The binder covers a mixed surface on an immunity protein of a polymorphic toxin system from Nocardia, where aromatic and aliphatic side chains lie among proline-rich loops and a few charged residues. The target sequence may represent a single domain. All structures and binding effects described here are predicted by computation, with no experimental measurement behind them.

Target: MAAVDTMDIHAYPTECTTPVTLAEAERLTERYLSFDDDAGRGIANRITEFDTCFVVVAIFTPPPATENRTPPSPLPIGGTVSTIDKATGAITLWPTYPPDLVAEHHAAAVRTNRLIIEETWPASS

Starting design, a 63-residue minibinder: QKISKKELIKLAEEFIKENDYSEYMFRRLKRMLLGNYSIFKSKEDVKEFFEKFKEYIDYYFLN

Folding the sequences together gives this model.
């Protein structure tokens, strides 16, 4: 894990009350990490609290087992893990690593001032 | 040469249009690409990811 301690982590700004509580993390998840159609598509976000952040994981519901379909391997296809920094509310998007590992990387970045908050989210269109 | 986030989003937009995917799929793909940004070394890595994304859509959203 030594390499992770030298890497800047880039986060995107949010409008929030700080320090971020669980209730605020739920609001931020809905505002910034959920898409309008997620519930209808069987996608939910699971929030786990850690010392310096909340880790948000998107959980996808597999199709009904009405046929012998083989799931794609391996799952999930990256980008379904996010952190919400407690001090700032800023959101970092991560590869699909275990939540404990993501939280460790986040905490290390906070301790060493490597959490870089961008001015804006990348362009949407 | 490392791809920029702006260039990555442009490639995603082109991919979505090429396959006639929805705006929802575009937003989902963008989220996934940005989350995996640190692992992309070249455009070839991104194109390989697009093929995995097609498998993902086929499994979770199409049927």
């Amino acid at each position: 894990m030594a390499a992770v301690d030298t890497m800047d982590i880039h986060a995107y700004p949010t409008e929030c009350t700080t320090p971020v509580t669980l209730a605020e993390a739920e609001r931020l998840t809905e505002r910034y990490l959920s898409f309008d159609d997620d519930a209808g598509r069987g996608i939910a976000n699971r929030i786990t609290e850690f010392d310096t952040c909340f880790v948000v994981v998107a959980i996808f519901t597999p199709p009904p087992a009405t046929e012998n379909r083989t799931p794609p391997s391996p799952l999930p296809i990256g980008g379904t893990v996010s952190t919400i920094d407690k001090a700032t509310g800023a959101i970092t998007l991560w590869p699909t690593y275990p939540p404990d590992l993501v939280a460790e990387h986040h905490a290390a970045a906070v301790r060493t001032n490597r959490l870089i908050i961008e001015e804006t989210w990348p362009a949407s269109s | 040469q490392k791809i920029s986030k702006k260039e990555l989003i442009k490639l995603a937009e082109e991919f979505i249009k090429e396959n006639d995917y929805s705006e929802y799929m575009f937003r989902r793909l963008k989220r996934m690409l940005l989350g995996n940004y640190s692992i992309f070394k070249s455009k070839e890595d991104v194109k390989e990811f697009f093929e995995k994304f097609k498998e993902y859509i086929d499994y979770y959203f199409l049927n």

Each round edits the best design so far and is compared with it. Edits always refer to binder residues.

## Round 1

R28I and F61A are made together. In helix 2, Arg28 forms a salt bridge with target Asp38 and lies against Phe35 and Phe60, while Phe61 in helix 3 contacts target Arg41, Ile43 and Phe60. The variant is a much poorer predicted binder, with no reliable placement on the target. Losing the charge pair, the aromatic ring or both could be responsible.

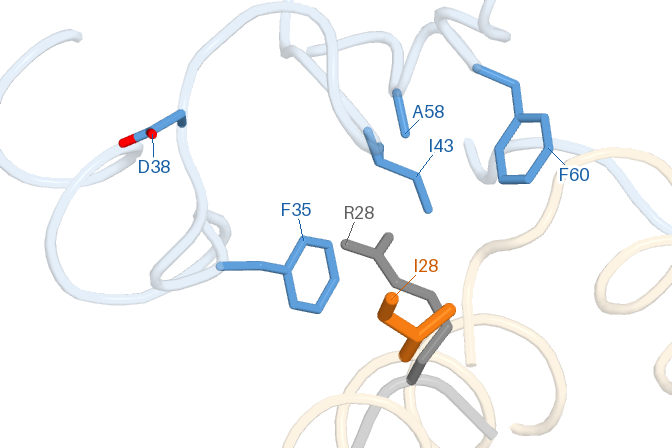
R28I near target Phe35, Asp38 and Phe60, with the old side chain gray, the new one orange and target residues blue, as in all close-ups. These views use one predicted model apiece and draw its polar contacts as dashes; the discussion ignores those that don't recur across predictions.

## Round 2

N63D adds a negative charge at the binder's last residue, which only grazes target Arg69. The result is an equally good predicted binder, or nearly so, and is not kept. Asp63 makes no lasting contact, perhaps because a chain end is too mobile to hold a salt bridge.

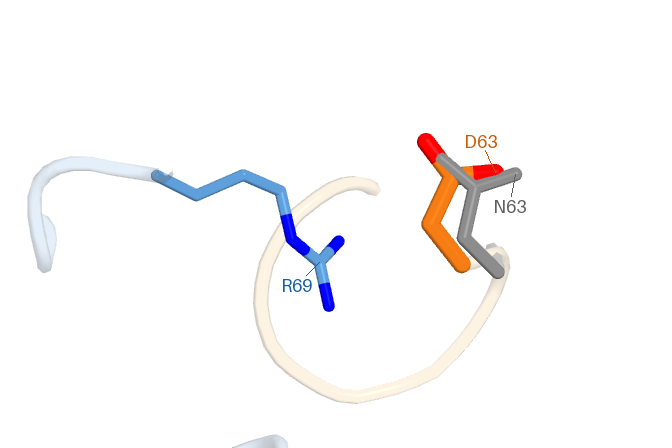
N63D beside target Arg69.

## Round 3

K30F replaces a helix 2 lysine with no steady target contact, and Y59W enlarges a helix 3 ring resting on target Pro62, Pro63, Thr70, Pro71 and Pro72. Together they give a much poorer predicted binder whose position is uncertain. Tryptophan may fit the prolines badly, though Phe30 could also be at fault.

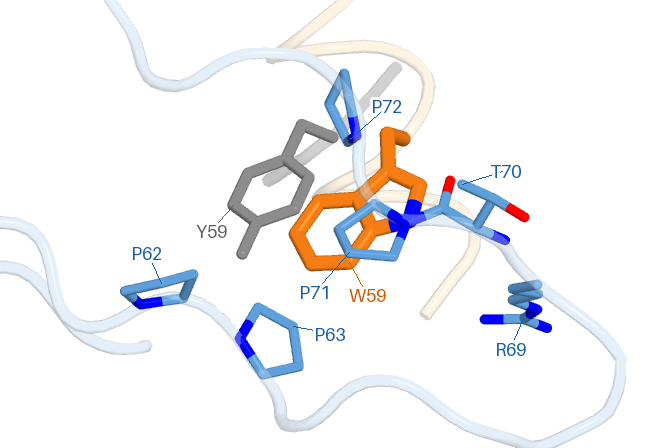
Y59W among target Pro62, Pro63, Thr70, Pro71 and Pro72.

## Round 4

G35V adds a side chain where helix 2 brushes target Leu93, Trp94 and Pro95. This edit alone makes a much poorer predicted binder, and no dependable complex emerges. There may be no room for valine, or the backbone may need a conformation that glycine adopts more easily.

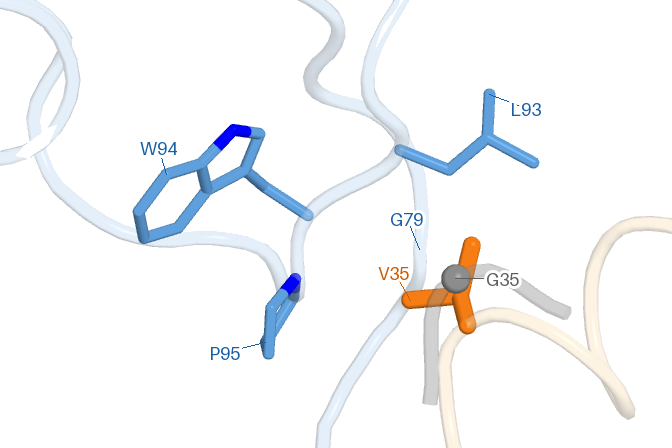
G35V next to target Leu93, Trp94 and Pro95.

## Round 5

E13V changes a helix 1 residue without steady target contact. It accompanies Y24V in helix 2, where the tyrosine lies against target Phe35, Asp37 and Arg41 and hydrogen-bonds to Asp38. The pair is a much poorer predicted binder and cannot be placed with confidence. Loss of the ring and hydroxyl is a plausible cause, although two valines may also weaken the helices.

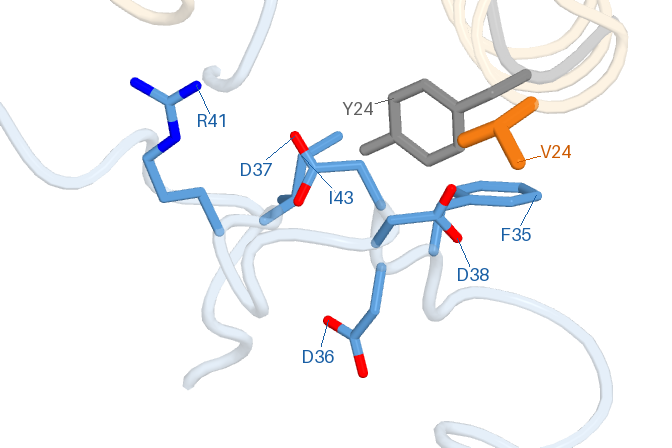
Y24V near target Phe35, Asp37, Asp38 and Arg41.

## Round 6

R28L replaces the binder's salt-bridge partner for target Asp38, and Y60V shortens a helix 3 residue contacting target Phe60, Thr61, Pro62 and Leu75. A poorer predicted binder results. Leu28 keeps only target Phe35, Val60 makes only glancing contacts, and the binder's Tyr24 loses its hydrogen bond to Asp38. Both polar anchoring and packing appear to suffer.

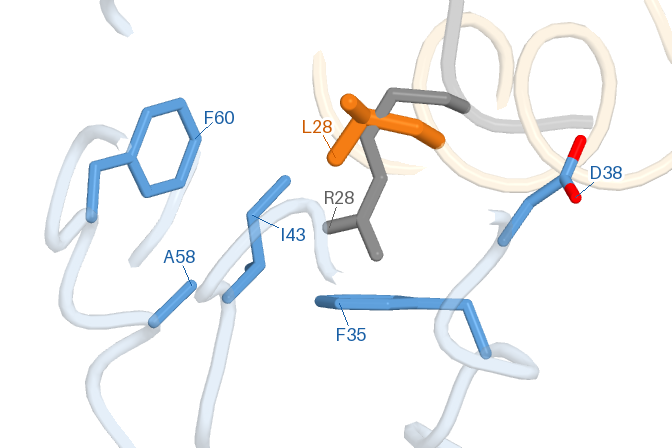
R28L with target Phe35, Asp38 and Phe60.

## Round 7

L34I and N36Y both alter helix 2. Leu34 contacts target Leu93 and Pro122, whereas Asn36 merely skims target Gly79 and Pro95. The variant is a better predicted binder, and both edits are carried forward.

Ile34 retains leucine's partners and adds target Tyr12. Tyr36 lies against target Pro95 and hydrogen-bonds to Thr96 and to the backbone of Pro76 and Thr96. Tyrosine seems suited to these loops, offering a flat face to proline and a hydroxyl to polar atoms, but either edit may contribute.

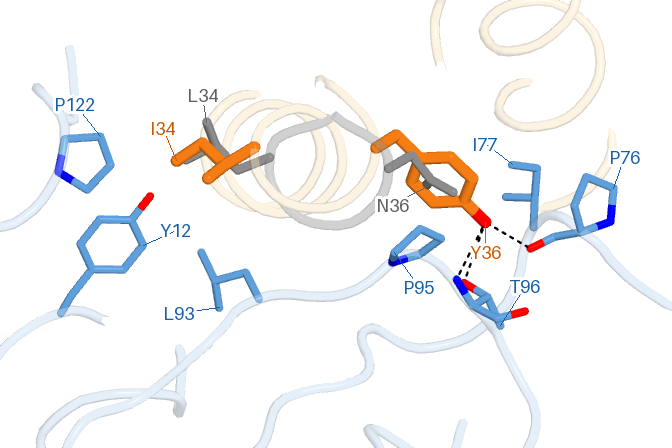
N36Y and L34I with target Tyr12, Pro76, Leu93, Pro95, Thr96 and Pro122.

## Round 8

S22Q lengthens a loop residue just within reach of target Arg41. Y24T removes the ring that contacts target Phe35 and Arg41 and hydrogen-bonds to Asp38. This combination is a poorer predicted binder. Gln22 remains peripheral, and Thr24 contacts and hydrogen-bonds to target Asp37 instead. Like valine, threonine is probably too short to cover tyrosine's patch.

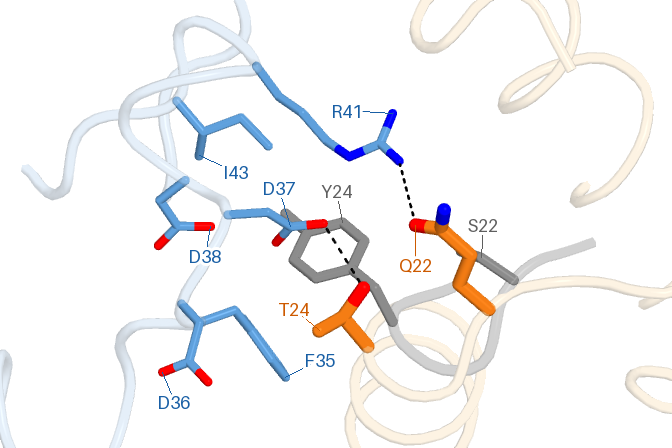
Y24T and S22Q near target Phe35, Asp37, Asp38 and Arg41.

## Round 9

Y36A trims the tyrosine that rests on target Pro95 and hydrogen-bonds to Pro76 and Thr96. With alanine, the design is a poorer predicted binder. Ala36 touches only target Gly78, and the hydrogen bonds disappear. This single edit supports a real contribution from Tyr36, without separating ring from hydroxyl.

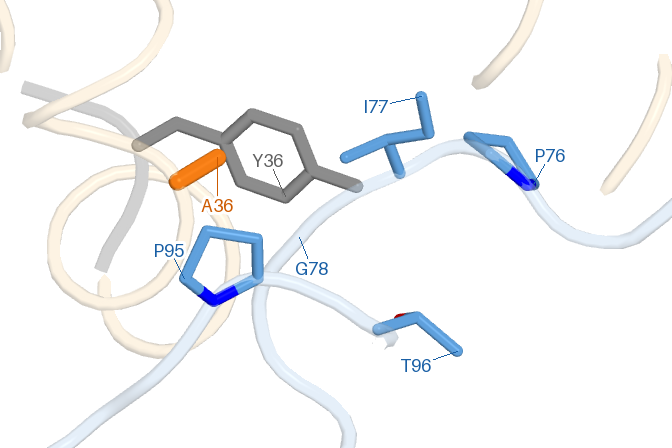
Y36A with target Pro76, Gly78, Pro95 and Thr96.

## Round 10

Y56F removes the hydroxyl from a helix 3 ring contacting target Phe60 and Gly78. The variant is neither a clearly better nor a clearly poorer predicted binder, so tyrosine stays. Phe56 holds both contacts and adds target Ile77, suggesting that the ring does most of the work.

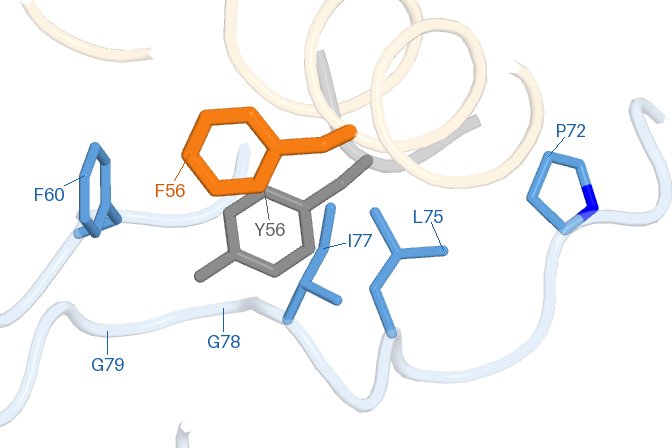
Y56F against target Phe60, Ile77 and Gly78.

## Round 11

K30E reverses the charge of a lysine that now contacts target Ser124 and hydrogen-bonds to the Ser125 backbone. R31P replaces a helix 2 arginine that hydrogen-bonds to the backbone of target Tyr32 and Leu33 and lies against Leu33, Phe35 and Leu93. The outcome is a much poorer predicted binder.

Glu30 scarcely reaches target Ser124, and Pro31 retains only Leu93. Proline probably disturbs the helix, and glutamate may be repelled by the end of the target chain.

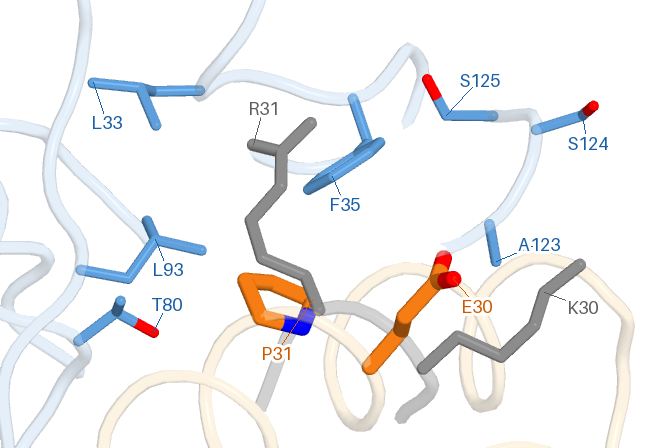
R31P and K30E with target Leu33, Phe35, Leu93, Ser124 and Ser125.

## Round 12

I9L changes a helix 1 residue that at this stage has no steady target contact. The design becomes a better predicted binder, and Leu9 is carried forward. Leucine makes no steady contact either, so the interface does not explain the gain. Its greater helix preference, or better packing within the binder, might.

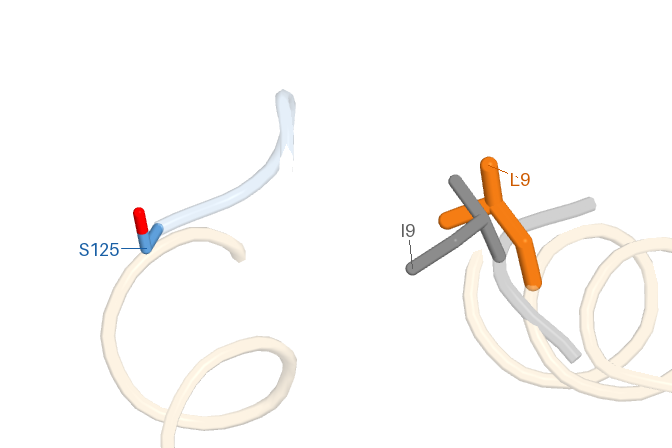
I9L near target Ser125.

## Round 13

M32I puts a branched side chain in helix 2, where methionine lightly touches target Ile77, Gly78, Thr80 and Thr96. It yields a poorer predicted binder. Ile32 settles against Gly78 and Thr80, but the binder's Arg28 loses target Ile43 and its Tyr56 loses a hydrogen bond to the Gly79 backbone. The stiffer side chain may displace its neighbours.

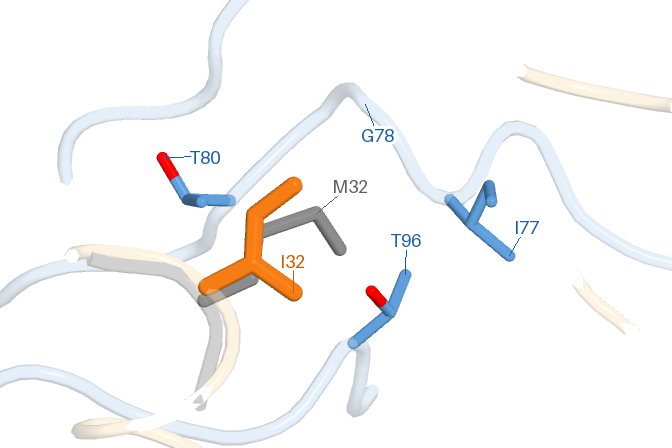
M32I with target Ile77, Gly78, Thr80 and Thr96.

## Round 14

K30Q changes a lysine now only grazing target Ser124, and K52E reverses the charge of a helix 3 lysine lying against target Ile77. The double variant is a poorer predicted binder. Neither new residue holds a target contact. Lysine's long aliphatic stem may suit Ile77 better than glutamate does, but the edits are not separated.

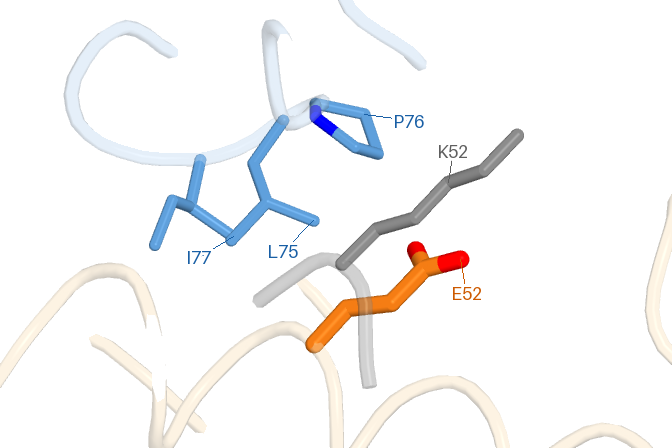
K52E beside target Leu75, Pro76 and Ile77.

## Round 15

R31H replaces the arginine that contacts target Leu33, Phe35 and Leu93 and hydrogen-bonds to the Tyr32 and Leu33 backbone. The histidine variant is a poorer predicted binder. His31 still meets Phe35 and Leu93 but loses the hydrogen bonds, probably for lack of reach, a cost that appears uncompensated in this design.

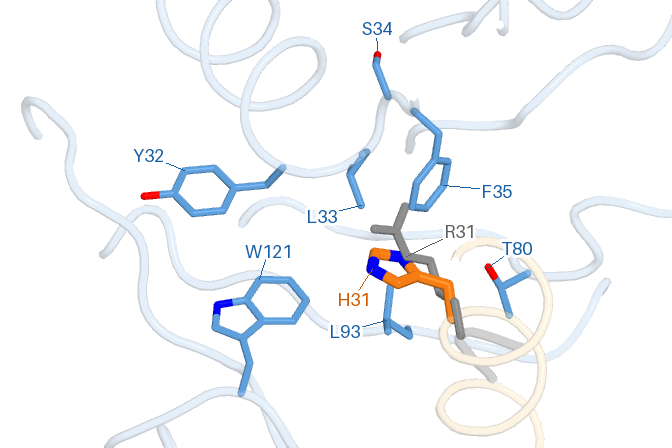
R31H with target Tyr32, Leu33, Phe35 and Leu93.

## Round 16

M25D is combined with R31H, both in helix 2. Met25 has no steady target contact, and Arg31 has the packing and backbone hydrogen bonds just described. The pair gives a better predicted binder, and both edits are carried forward.

Asp25 forms a salt bridge with target Arg41, while His31 contacts target Phe35, Leu93 and Trp121. Because R31H alone is unfavorable on the same parent, the difference points to M25D and probably its new charge pair. Whether Asp25 would do better still with Arg31 is untested.

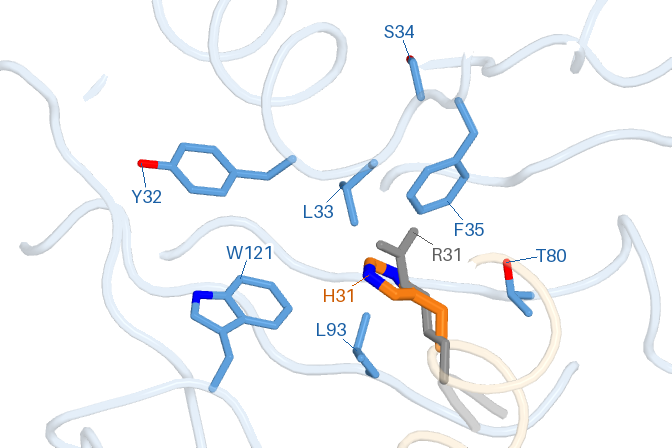
R31H among target Phe35, Leu93 and Trp121.

## Round 17

R27K alters a helix 2 residue lying against target Phe35, and L62M a loop residue that brushes target Arg69. The result is a comparable predicted binder, and neither edit is kept. Lys27 preserves the Phe35 contact, presumably through a similar aliphatic stem, while Met62 has no steady partner.

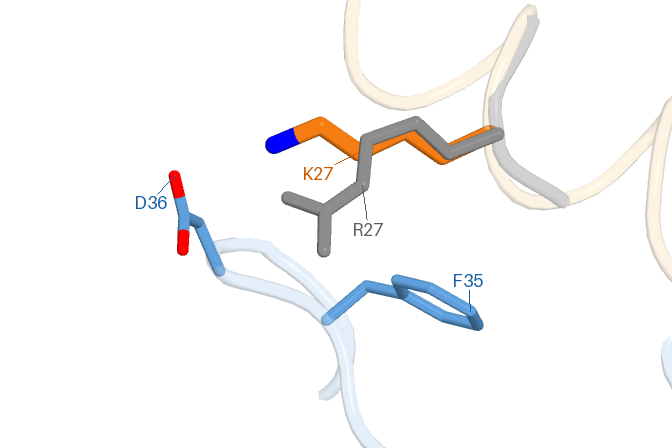
R27K beside target Phe35 and Asp36.

## Round 18

R28M replaces the arginine that pairs with target Asp38 and contacts Phe35 and Ile43. M32L changes a methionine now resting on target Ile77 and Thr80. These edits produce a much poorer predicted binder.

Met28 contacts only target Phe60 and Leu32 only Thr80, and the binder's Tyr24 and His31 also lose contacts. Every uncharged replacement for Arg28 fares badly, consistent with an important salt bridge, though each comes with a second edit.

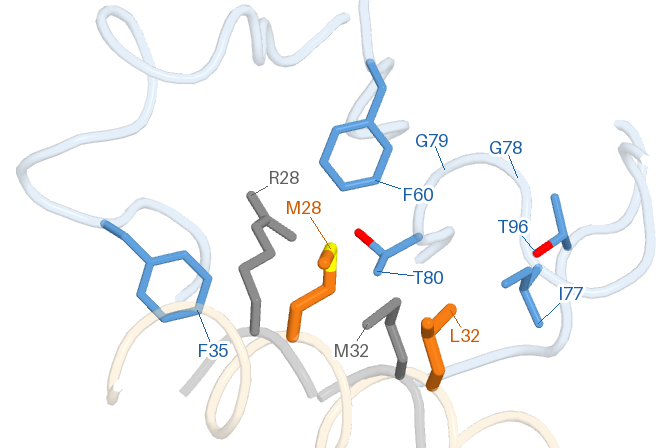
R28M and M32L with target Phe35, Phe60, Ile77 and Thr80.

## Round 19

K5R and K6V both lie in helix 1. Lys5 hydrogen-bonds to target Tyr12 and contacts Pro122, and Lys6 rests on target Ser125. The variant is a much poorer predicted binder. Neither replacement keeps a steady contact, and the binder's Leu9 loses target Ser124. Retaining the charge at position 5 is not enough in this pair, perhaps because arginine fits differently or valine weakens the helix.

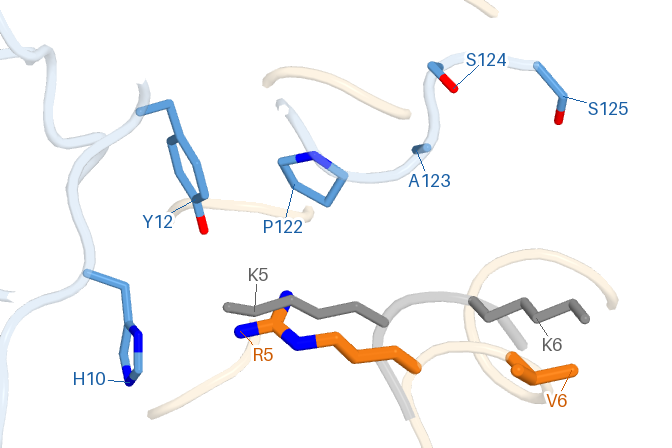
K5R and K6V near target Tyr12, Pro122 and Ser125.

## The final design

The best design overall comes from round 16 and carries I9L, M25D, R31H, L34I and N36Y. It is a much better predicted binder than the starting design, and its interface is modelled with confidence.

Final sequence: QKISKKELLKLAEEFIKENDYSEYDFRRLKHMLIGYYSIFKSKEDVKEFFEKFKEYIDYYFLN

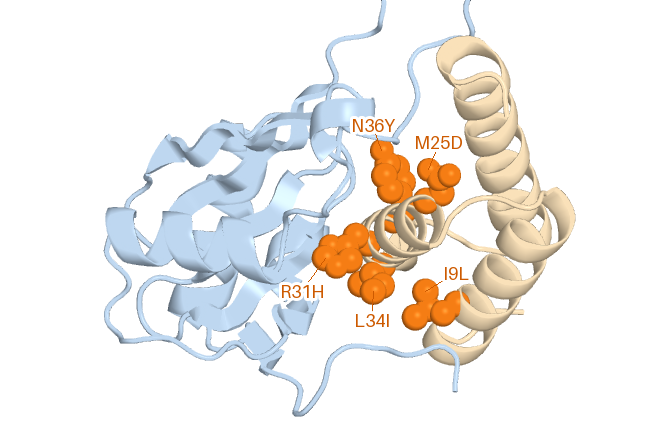
The whole final complex, with the target pale blue, the binder pale orange and side chains that differ from the start as orange spheres.

## What the target wants from a binder

The predictions favor a helix 2 that matches the target's charges, with Arg28 and the Tyr24 hydroxyl facing target Asp38, and Asp25 facing target Arg41. Further along, they favor flexible Met32 against target Ile77 and Thr80, aliphatic Ile34 against Tyr12, Leu93 and Pro122, glycine at 35, and Tyr36 between the target's loops. Histidine at 31 is supported only alongside Asp25.

In helix 3, the favored design lays aromatic rings at 56, 59, 60 and 61 over target Phe60 and the proline-rich loops. In helix 1, it has lysines at 5 and 6 and leucine at 9 near the target's tail. Conservative changes at 27, 56, 62 and 63 appear tolerated.

The predictions disfavor valine at 35, isoleucine at 32 and alanine at 36. With less certainty, since the edits come in pairs, they also argue against uncharged residues at 28, small ones at 24, 60 or 61, tryptophan at 59, proline at 31, and replacing the lysines at 5, 6, 30 and 52.